# Nanobody substitutions against UPF0102 protein FXF47_03565

A helical glycine, with no side chain of its own, lay among the leucines and charged residues of the site studied on the bacterial UPF0102 protein FXF47_03565. The binder was a 122-residue nanobody. All structures were modelled and all binding effects predicted from them, with nothing measured.

Target sequence: MKNNQDKGSAGEKKALEYLKKNDYKIIDTNFNSKFGEIDIIAEKGENLVFVEVKYRKGNSYGSPLEAITRKKQRTIIKVSRYYLLLNGEKYLKYYIRYDVIGIKGNNLEHIKGAFYE

Starting nanobody: QVQLQESGGGLVQAGGSLRLSCAASGNIPIIVAAGWYRQAPGKEREFVASINILGSTSYADSVKGRFTISRDNAKNTVYLQMNSLKPEDTAVYYCAVLVISTSGRSSPSNYWGQGTQVTVSS

Modelled complex:
Amino acid sequence: MKNNQDKGSAGEKKALEYLKKNDYKIIDTNFNSKFGEIDIIAEKGENLVFVEVKYRKGNSYGSPLEAITRKKQRTIIKVSRYYLLLNGEKYLKYYIRYDVIGIKGNNLEHIKGAFYE
Amino acid sequence: QVQLQESGGGLVQAGGSLRLSCAASGNIPIIVAAGWYRQAPGKEREFVASINILGSTSYADSVKGRFTISRDNAKNTVYLQMNSLKPEDTAVYYCAVLVISTSGRSSPSNYWGQGTQVTVSS
């Protein structure tokens, strides 16, 4: 039986395909730190985008943004700061953006700039 | 707010040297990375050099061996030493910084200087 990690990987694969089709360059996946993890790091134009992927069951109701707690948002921001401490010289010209991609069956919703600060 | 003040530009003969400075002032943040970009007339802004908080540097191929980036954390100032200047280096040079707040709650932000003209005559 596949575990929850296999289902998350299927959702992440769909998110990656969507981002590539929409002209995002994938920089990294599953960036881990002692503060937490970021699912996808990508760029498009002058935006460096940190993406949280949410897999949702078919009978779920509401926006994928509602599934992300303020604690998780703060974690993603903290991990992004750590990423930039390590790599920031590469992204001096970039604006930082935090996105959510929700996947419900075969449907995908991309919320750009889903949270900040 | 962070304000960036660039200085050190001007007119110089080919083969000469200039030192650009970029002083950050205002609400004092943590500068995690700083760098220089340049833009010649009719061209897109291009990367020149960068330095991170740990002192690691990167350079565009066109300036390697001729330009040196450094930072003085006590003065919140970033420098670009430009040696063996060529007419092709003629451009407006922009300082950029990437900052994070000391509180740890704000998202990372970038700031740009107003630019300083470097003109290299043949």

Numbering ran sequentially along each chain, without an antibody scheme. Each candidate added substitutions to the working design, the best nanobody up to that point.

Candidate 1. Ile100 to Phe and Ser107 to Ala, both in CDR3, appeared beneficial to predicted binding. Ile100 had rested against target Arg81, whereas the larger ring also reached Leu84 and Leu85, plausibly burying more nonpolar surface. Position 107 traded a hydrogen bond to the target's Glu117 backbone for contact with Tyr98. Both substitutions were kept.

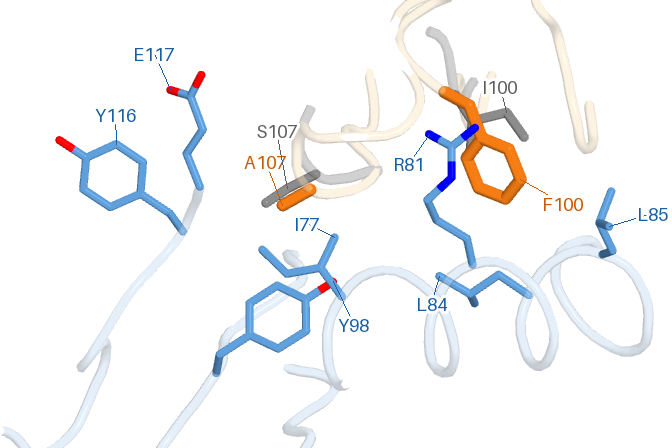
Ile100 to Phe and Ser107 to Ala, with old side chains gray, new ones orange, and target residues including Arg81, Leu84, Leu85 and Tyr98 blue. Throughout, dashed lines are the polar contacts of just the one model drawn; a bond that most other predictions lack is treated as absent in the text.

Candidate 2. Basically, Leu98 to Asn and Ser106 to Asp in CDR3 pushed predicted binding sharply downward. Leu98 had covered target Leu84 and Gly88, a patch probably ill suited to a polar amide, while Ser106 had only grazed the target. No reliable pose emerged, and the pair was dropped.

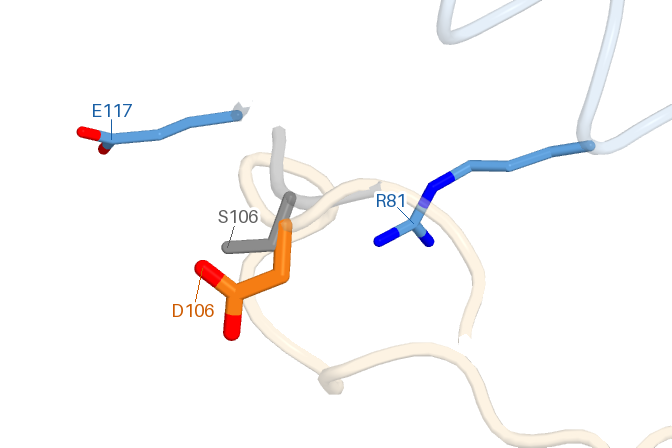
Ser106 to Asp, with target Arg81 and Glu117.

Candidate 3. Scoring Val32 to Ala in CDR1, with Ile53 to Phe and Leu54 to Phe in CDR2, suggested much better predicted binding. Ala32 eased off target Leu85, while Phe53 turned a glancing contact with it into packing. Position 54, previously unengaged, reached target Leu85 and Leu86, so aromatic cover of these leucines may have helped. Binder Asn52 gained a hydrogen bond to the target's Leu86 backbone, and binder Gly104 and Ala107 engaged target Tyr116. All three substitutions entered the working design.

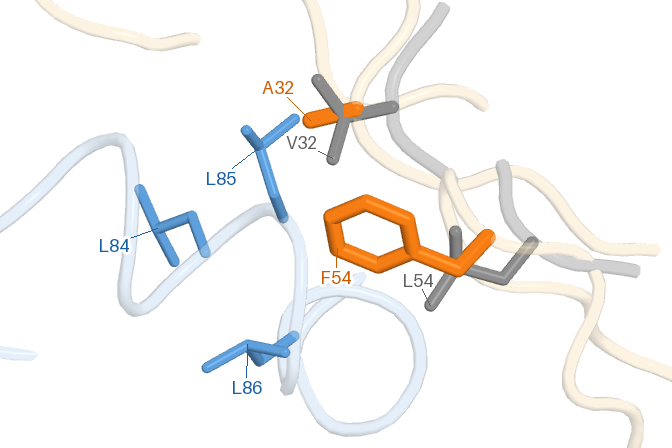
Val32 to Ala and Leu54 to Phe, with target Leu84, Leu85 and Leu86.

Candidate 4. If the binder took Ala33 to Trp in CDR1 and Leu98 to Thr, its complex was expected to form far less readily. Both original residues had sat against target Gly88. Tryptophan may have overfilled that space while threonine covered too little, but the binder could not be placed with confidence.

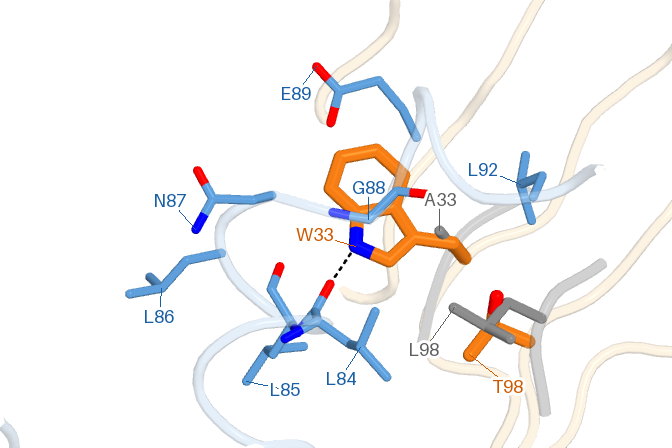
Ala33 to Trp and Leu98 to Thr, with target Leu84, Gly88, Glu89 and Leu92.

Candidate 5. When Ala32 to Lys and Ser106 to Lys went into the binder, predicted affinity fell. Lys32 leaned on target Leu85, and Lys106 remained peripheral. Binder Gly104 and Ala107 both lost hold of target Tyr116, which perhaps outweighed the added contact.

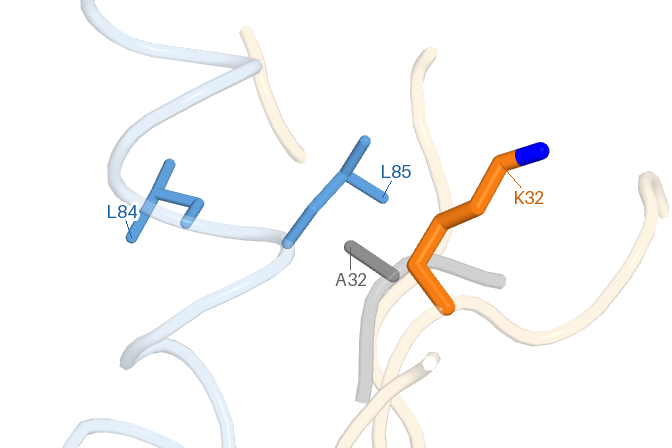
Ala32 to Lys, with target Leu84 and Leu85.

Candidate 6. Leu98 to Ser, Gly104 to Val and Arg105 to Val, all in CDR3, appeared detrimental to modelled binding. The small, polar Ser98 gave up target Leu84 and Gly88. The backbone hydrogen bond at 104 switched from target Tyr116 to Arg81, and Val105 met target Ile77 and Lys78. These contacts apparently failed to replace the lost packing.

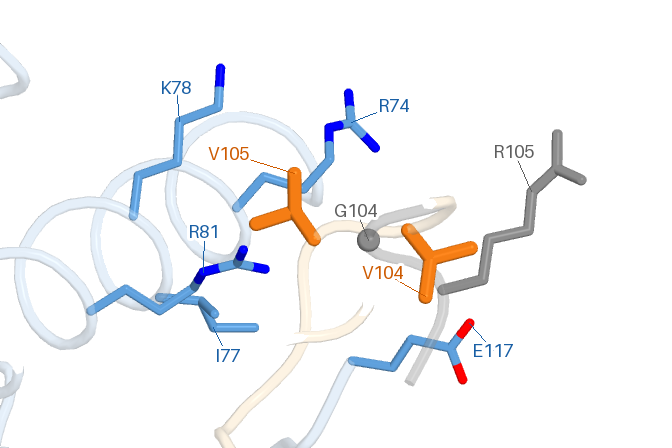
Gly104 to Val and Arg105 to Val near target Ile77, Lys78 and Arg81, with the old binder overlaid on the new pose.

Candidate 7. Ala33 to Met with Gly104 to Ser drove computed binding steeply downward. Met33 added contact with target Leu92, but binder Ser50 and Asn52 left target Glu89, and Asn52 lost its hydrogen bond. The longer side chain may have displaced CDR2. Ser104 also lacked glycine's backbone bond to target Tyr116.

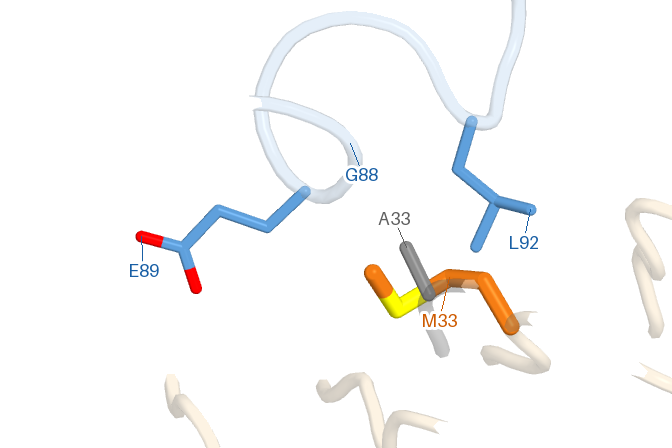
Ala33 to Met, with target Gly88, Glu89 and Leu92.

Candidate 8. Scoring Ala34 to Val in CDR1, with Arg105 to Val and Asn110 to Glu in CDR3, pointed to poorer predicted binding. Positions 34 and 105 stayed marginal. Asn110 had hydrogen-bonded to the target backbone at Leu92 and Tyr94, whereas glutamate, which lacks the amide donor, found no lasting contact. The pose also shifted.

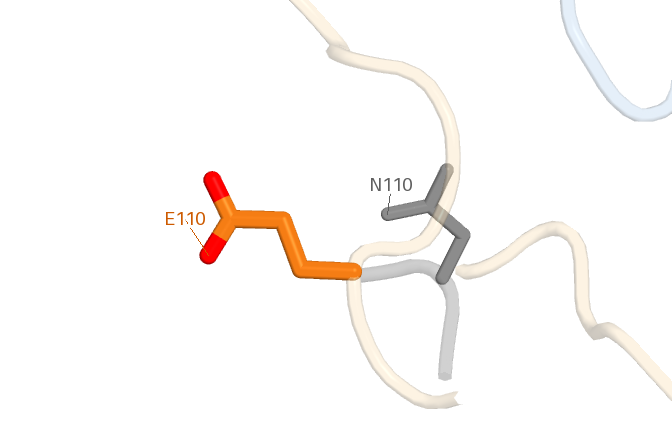
Asn110 to Glu, with the old binder overlaid on the new pose and no target residue near enough to draw.

Candidate 9. With Ser101 to Asp, Ala107 to Tyr and Pro108 to Tyr in CDR3, the complex was predicted to form much less readily. Position 101 lost its backbone hydrogen bond to target Arg81, and positions 104 and 107 left target Tyr116. Although Tyr108 made new hydrogen bonds to target Ile77 and Ser80, removing the rigid proline may have unsettled the loop.

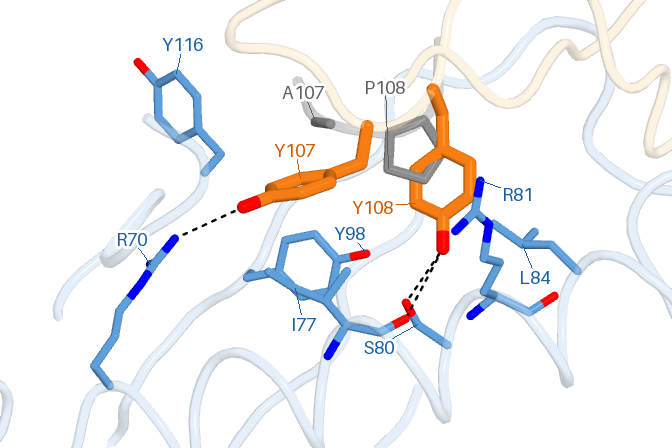
Ala107 to Tyr and Pro108 to Tyr, with target Ile77, Ser80, Arg81 and Tyr116.

Candidate 10. When Ser109 to Gln and Asn110 to Ser were put into CDR3, predicted affinity rose. Position 109 had no stable contact before or after. Ser110 kept the hydrogen bond to the target's Leu92 backbone but lost the one to Tyr94. The contacts did not explain the gain. Both substitutions were carried forward.

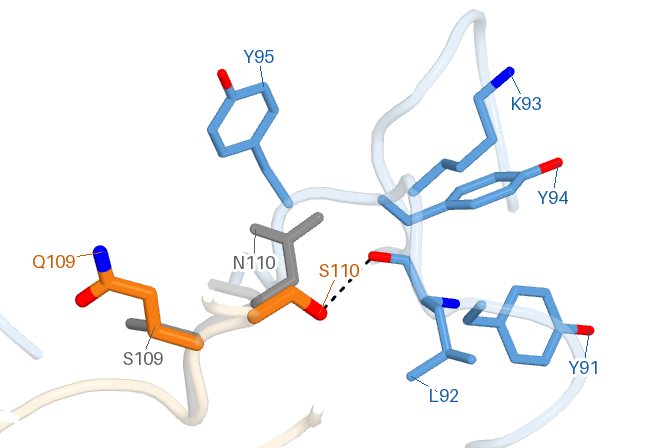
Ser109 to Gln and Asn110 to Ser, with target Leu92, Lys93 and Tyr94.

Candidate 11. Asn52 to Glu in CDR2 and Phe100 to Trp appeared severely detrimental to predicted binding, leaving no dependable pose. Glutamate probably could not reproduce asparagine's bond to the target's Leu86 backbone and may have repelled target Glu89. Tryptophan may have been too large for the space beside target Leu84 and Leu85.

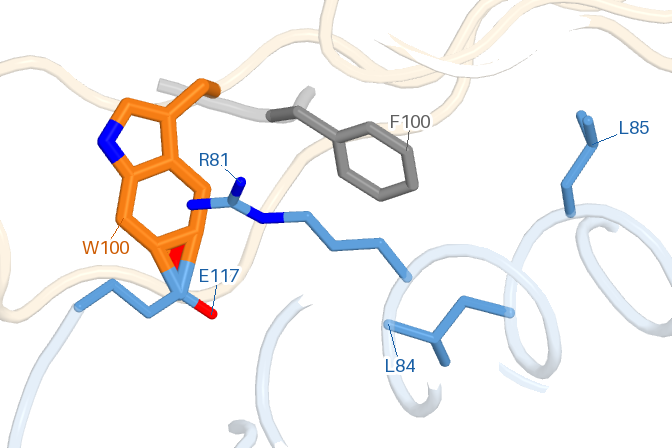
Phe100 to Trp, with target Arg81, Leu84 and Leu85.

Candidate 12. Basically, Arg105 to Pro and Ser110 to Val moved modelled binding downward. Pro105 removed a positive charge near target Arg70 and lay against Arg74. Val110 touched target Leu92 without serine's hydrogen bond, and binder Asn52 lost its bond to target Leu86. Those losses may have cost more than the charge relief returned.

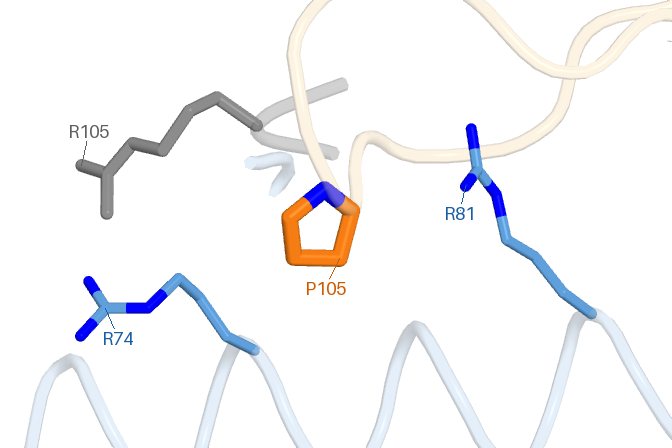
Arg105 to Pro near target Arg74 and Arg81, with the old binder overlaid on the new pose.

Candidate 13. Scoring Phe54 to Trp and Arg105 to Tyr suggested weaker binding in the model. Trp54 covered the same target leucines as phenylalanine. Tyr105 replaced the like-charge approach to target Arg70 with hydrogen bonds to Arg74 and Tyr116. Binder Asn52 again lost its bond to target Leu86, a possible reason for the decline.

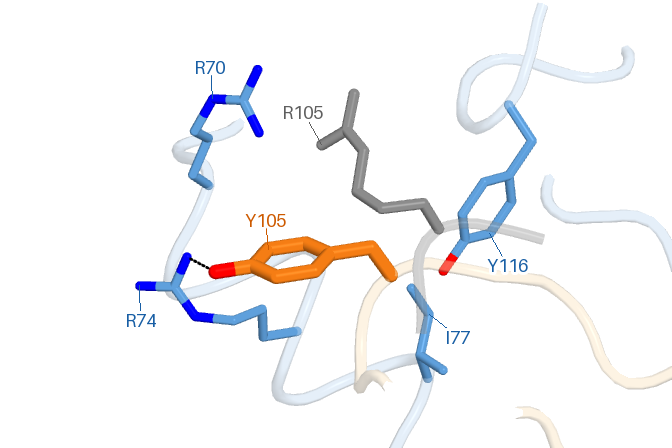
Arg105 to Tyr, with target Arg70, Arg74 and Tyr116.

Candidate 14. If the binder took Ser106 to Leu and Ala107 to Val, its complex was expected to form less readily. Position 106 still only brushed the target. Val107 kept target Tyr116 and added Ile96 and Tyr98, so the contacts offered no clear explanation.

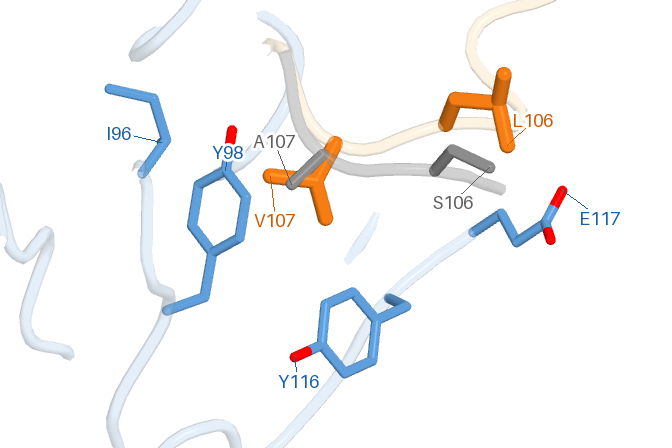
Ser106 to Leu and Ala107 to Val, with target Ile96, Tyr98, Tyr116 and Glu117.

Candidate 15. When Phe53 to Tyr and Phe54 to Leu were introduced, predicted affinity roughly held. Tyr53 preserved both the packing and the backbone-to-backbone hydrogen bond with target Leu85. Leu54 left that residue but retained target Leu86, so a ring at 54 seemed dispensable here. The working design stayed unchanged.

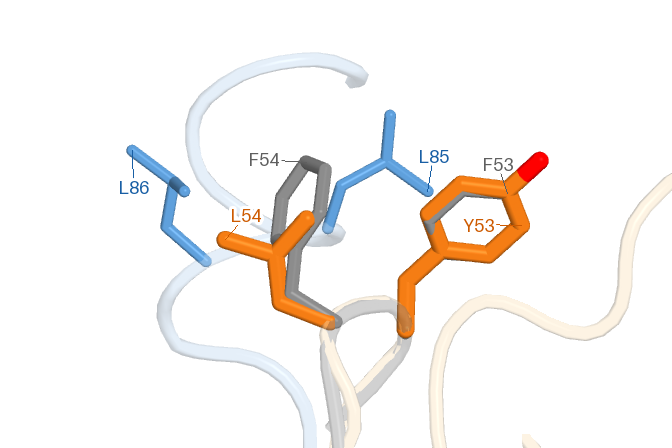
Phe53 to Tyr and Phe54 to Leu, with target Leu85 and Leu86.

Candidate 16. Phe53 to Tyr with Arg105 to Tyr appeared largely inconsequential for predicted binding. Tyr53 still lay on target Leu85, though without the backbone bond. Tyr105 removed the charge near target Arg70 and only skimmed Tyr116. Neither was adopted, but tolerance of Tyr105 cast some suspicion on Trp54 in candidate 13.

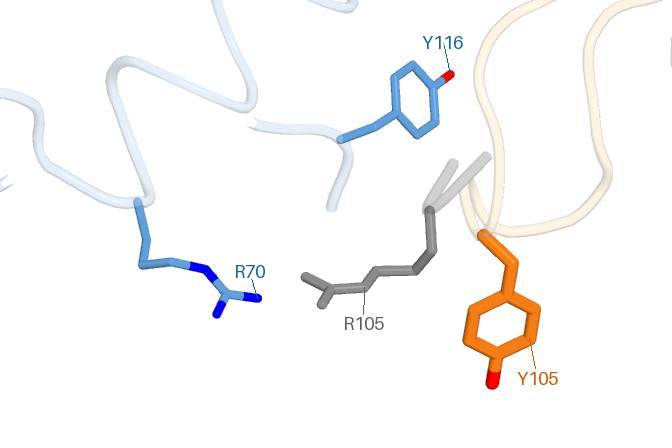
Arg105 to Tyr, with target Arg70 and Tyr116.

Candidate 17. Ala33 to Lys and Ser106 to Val sent computed binding far downward, with no trustworthy pose. Ser106 had been peripheral, while Ala33 had fitted against target Gly88 and Glu89. Lysine could in principle pair with that glutamate, but probably lacked room, as suspected for tryptophan and methionine.

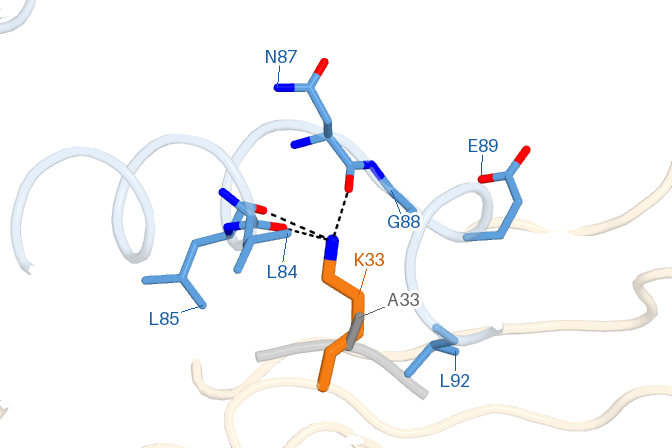
Ala33 to Lys, with target Gly88, Glu89 and Leu92.

Candidate 18. Scoring Phe53 to Gly and Phe100 to Leu indicated poorer predicted binding. Gly53 kept the backbone bond to target Leu85 but had no side chain to cover it. Leu100 still reached target Arg81, Leu84 and Leu85. Removing both rings probably buried less of the helix.

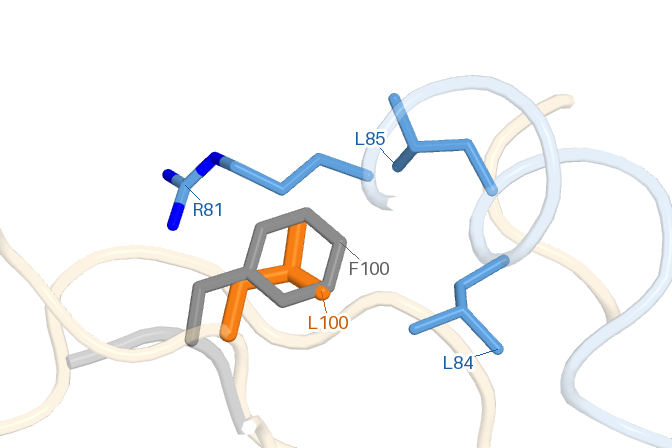
Phe100 to Leu, with target Arg81, Leu84 and Leu85.

Candidate 19. With Ala32 to Ile, Ser50 to Tyr and Ser110 to Ala, one in each CDR, the complex was predicted to form far less readily. Ala32 had grazed target Leu84 and Leu85, and Ser50 had rested on target Glu89, so larger residues may have crowded the helix. Ala110 lacked a hydroxyl for the target's Leu92 backbone. The pose was too uncertain to check these ideas.

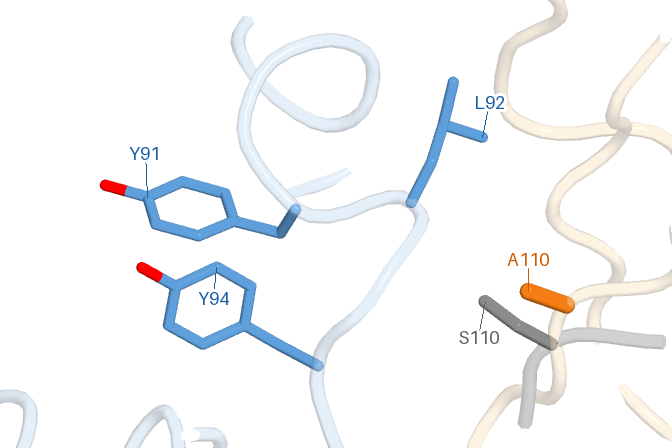
Ser110 to Ala, with target Tyr91, Leu92 and Tyr94.

Candidate 10 was the best design overall, with a confidently modelled interface and far better predicted binding than the start. It carried Val32 to Ala, Ile53 to Phe, Leu54 to Phe, Ile100 to Phe, Ser107 to Ala, Ser109 to Gln and Asn110 to Ser.

Final nanobody: QVQLQESGGGLVQAGGSLRLSCAASGNIPIIAAAGWYRQAPGKEREFVASINFFGSTSYADSVKGRFTISRDNAKNTVYLQMNSLKPEDTAVYYCAVLVFSTSGRSAPQSYWGQGTQVTVSS

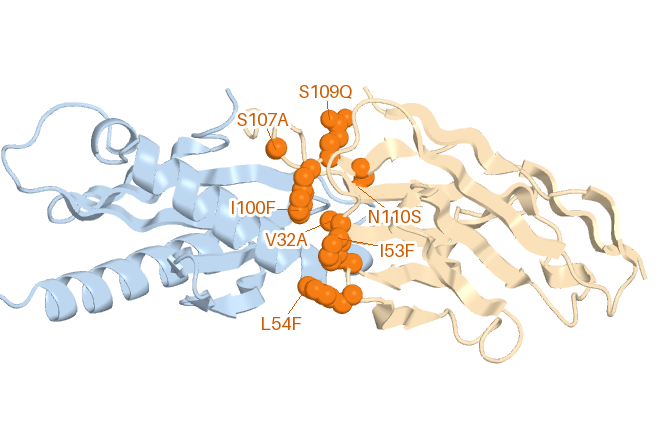
The final complex, with the target pale blue, the binder pale orange and side chains that differ from the start as orange spheres.

Because substitutions always came in groups, preferences at single positions remained inferences. The predictions favored hydrophobic cover of target Leu84, Leu85 and Leu86 by binder Leu98, Phe100, an aromatic residue at 53, and Phe or Leu at 54. Opposite target Gly88 and Glu89, they favored small side chains, Ala33 and Ser50. Binder Asn52 and Ser110 supplied short polar groups for the target backbone, while framework Tyr37 and Trp112 met target Lys93. In CDR3, the Ser101 backbone held target Arg81, and compact Gly104 and Ala107 held target Tyr116.

The predictions disfavored candidates with bulk at binder positions 32, 33, 50 or 107, polar residues at 98, tryptophan at 54 or 100, acidic residues at 52, 101 or 110, or replacements for Gly104 or Ser106. Overall, they favored covering the target's leucines without crowding its glycine or disturbing the surrounding hydrogen bonds.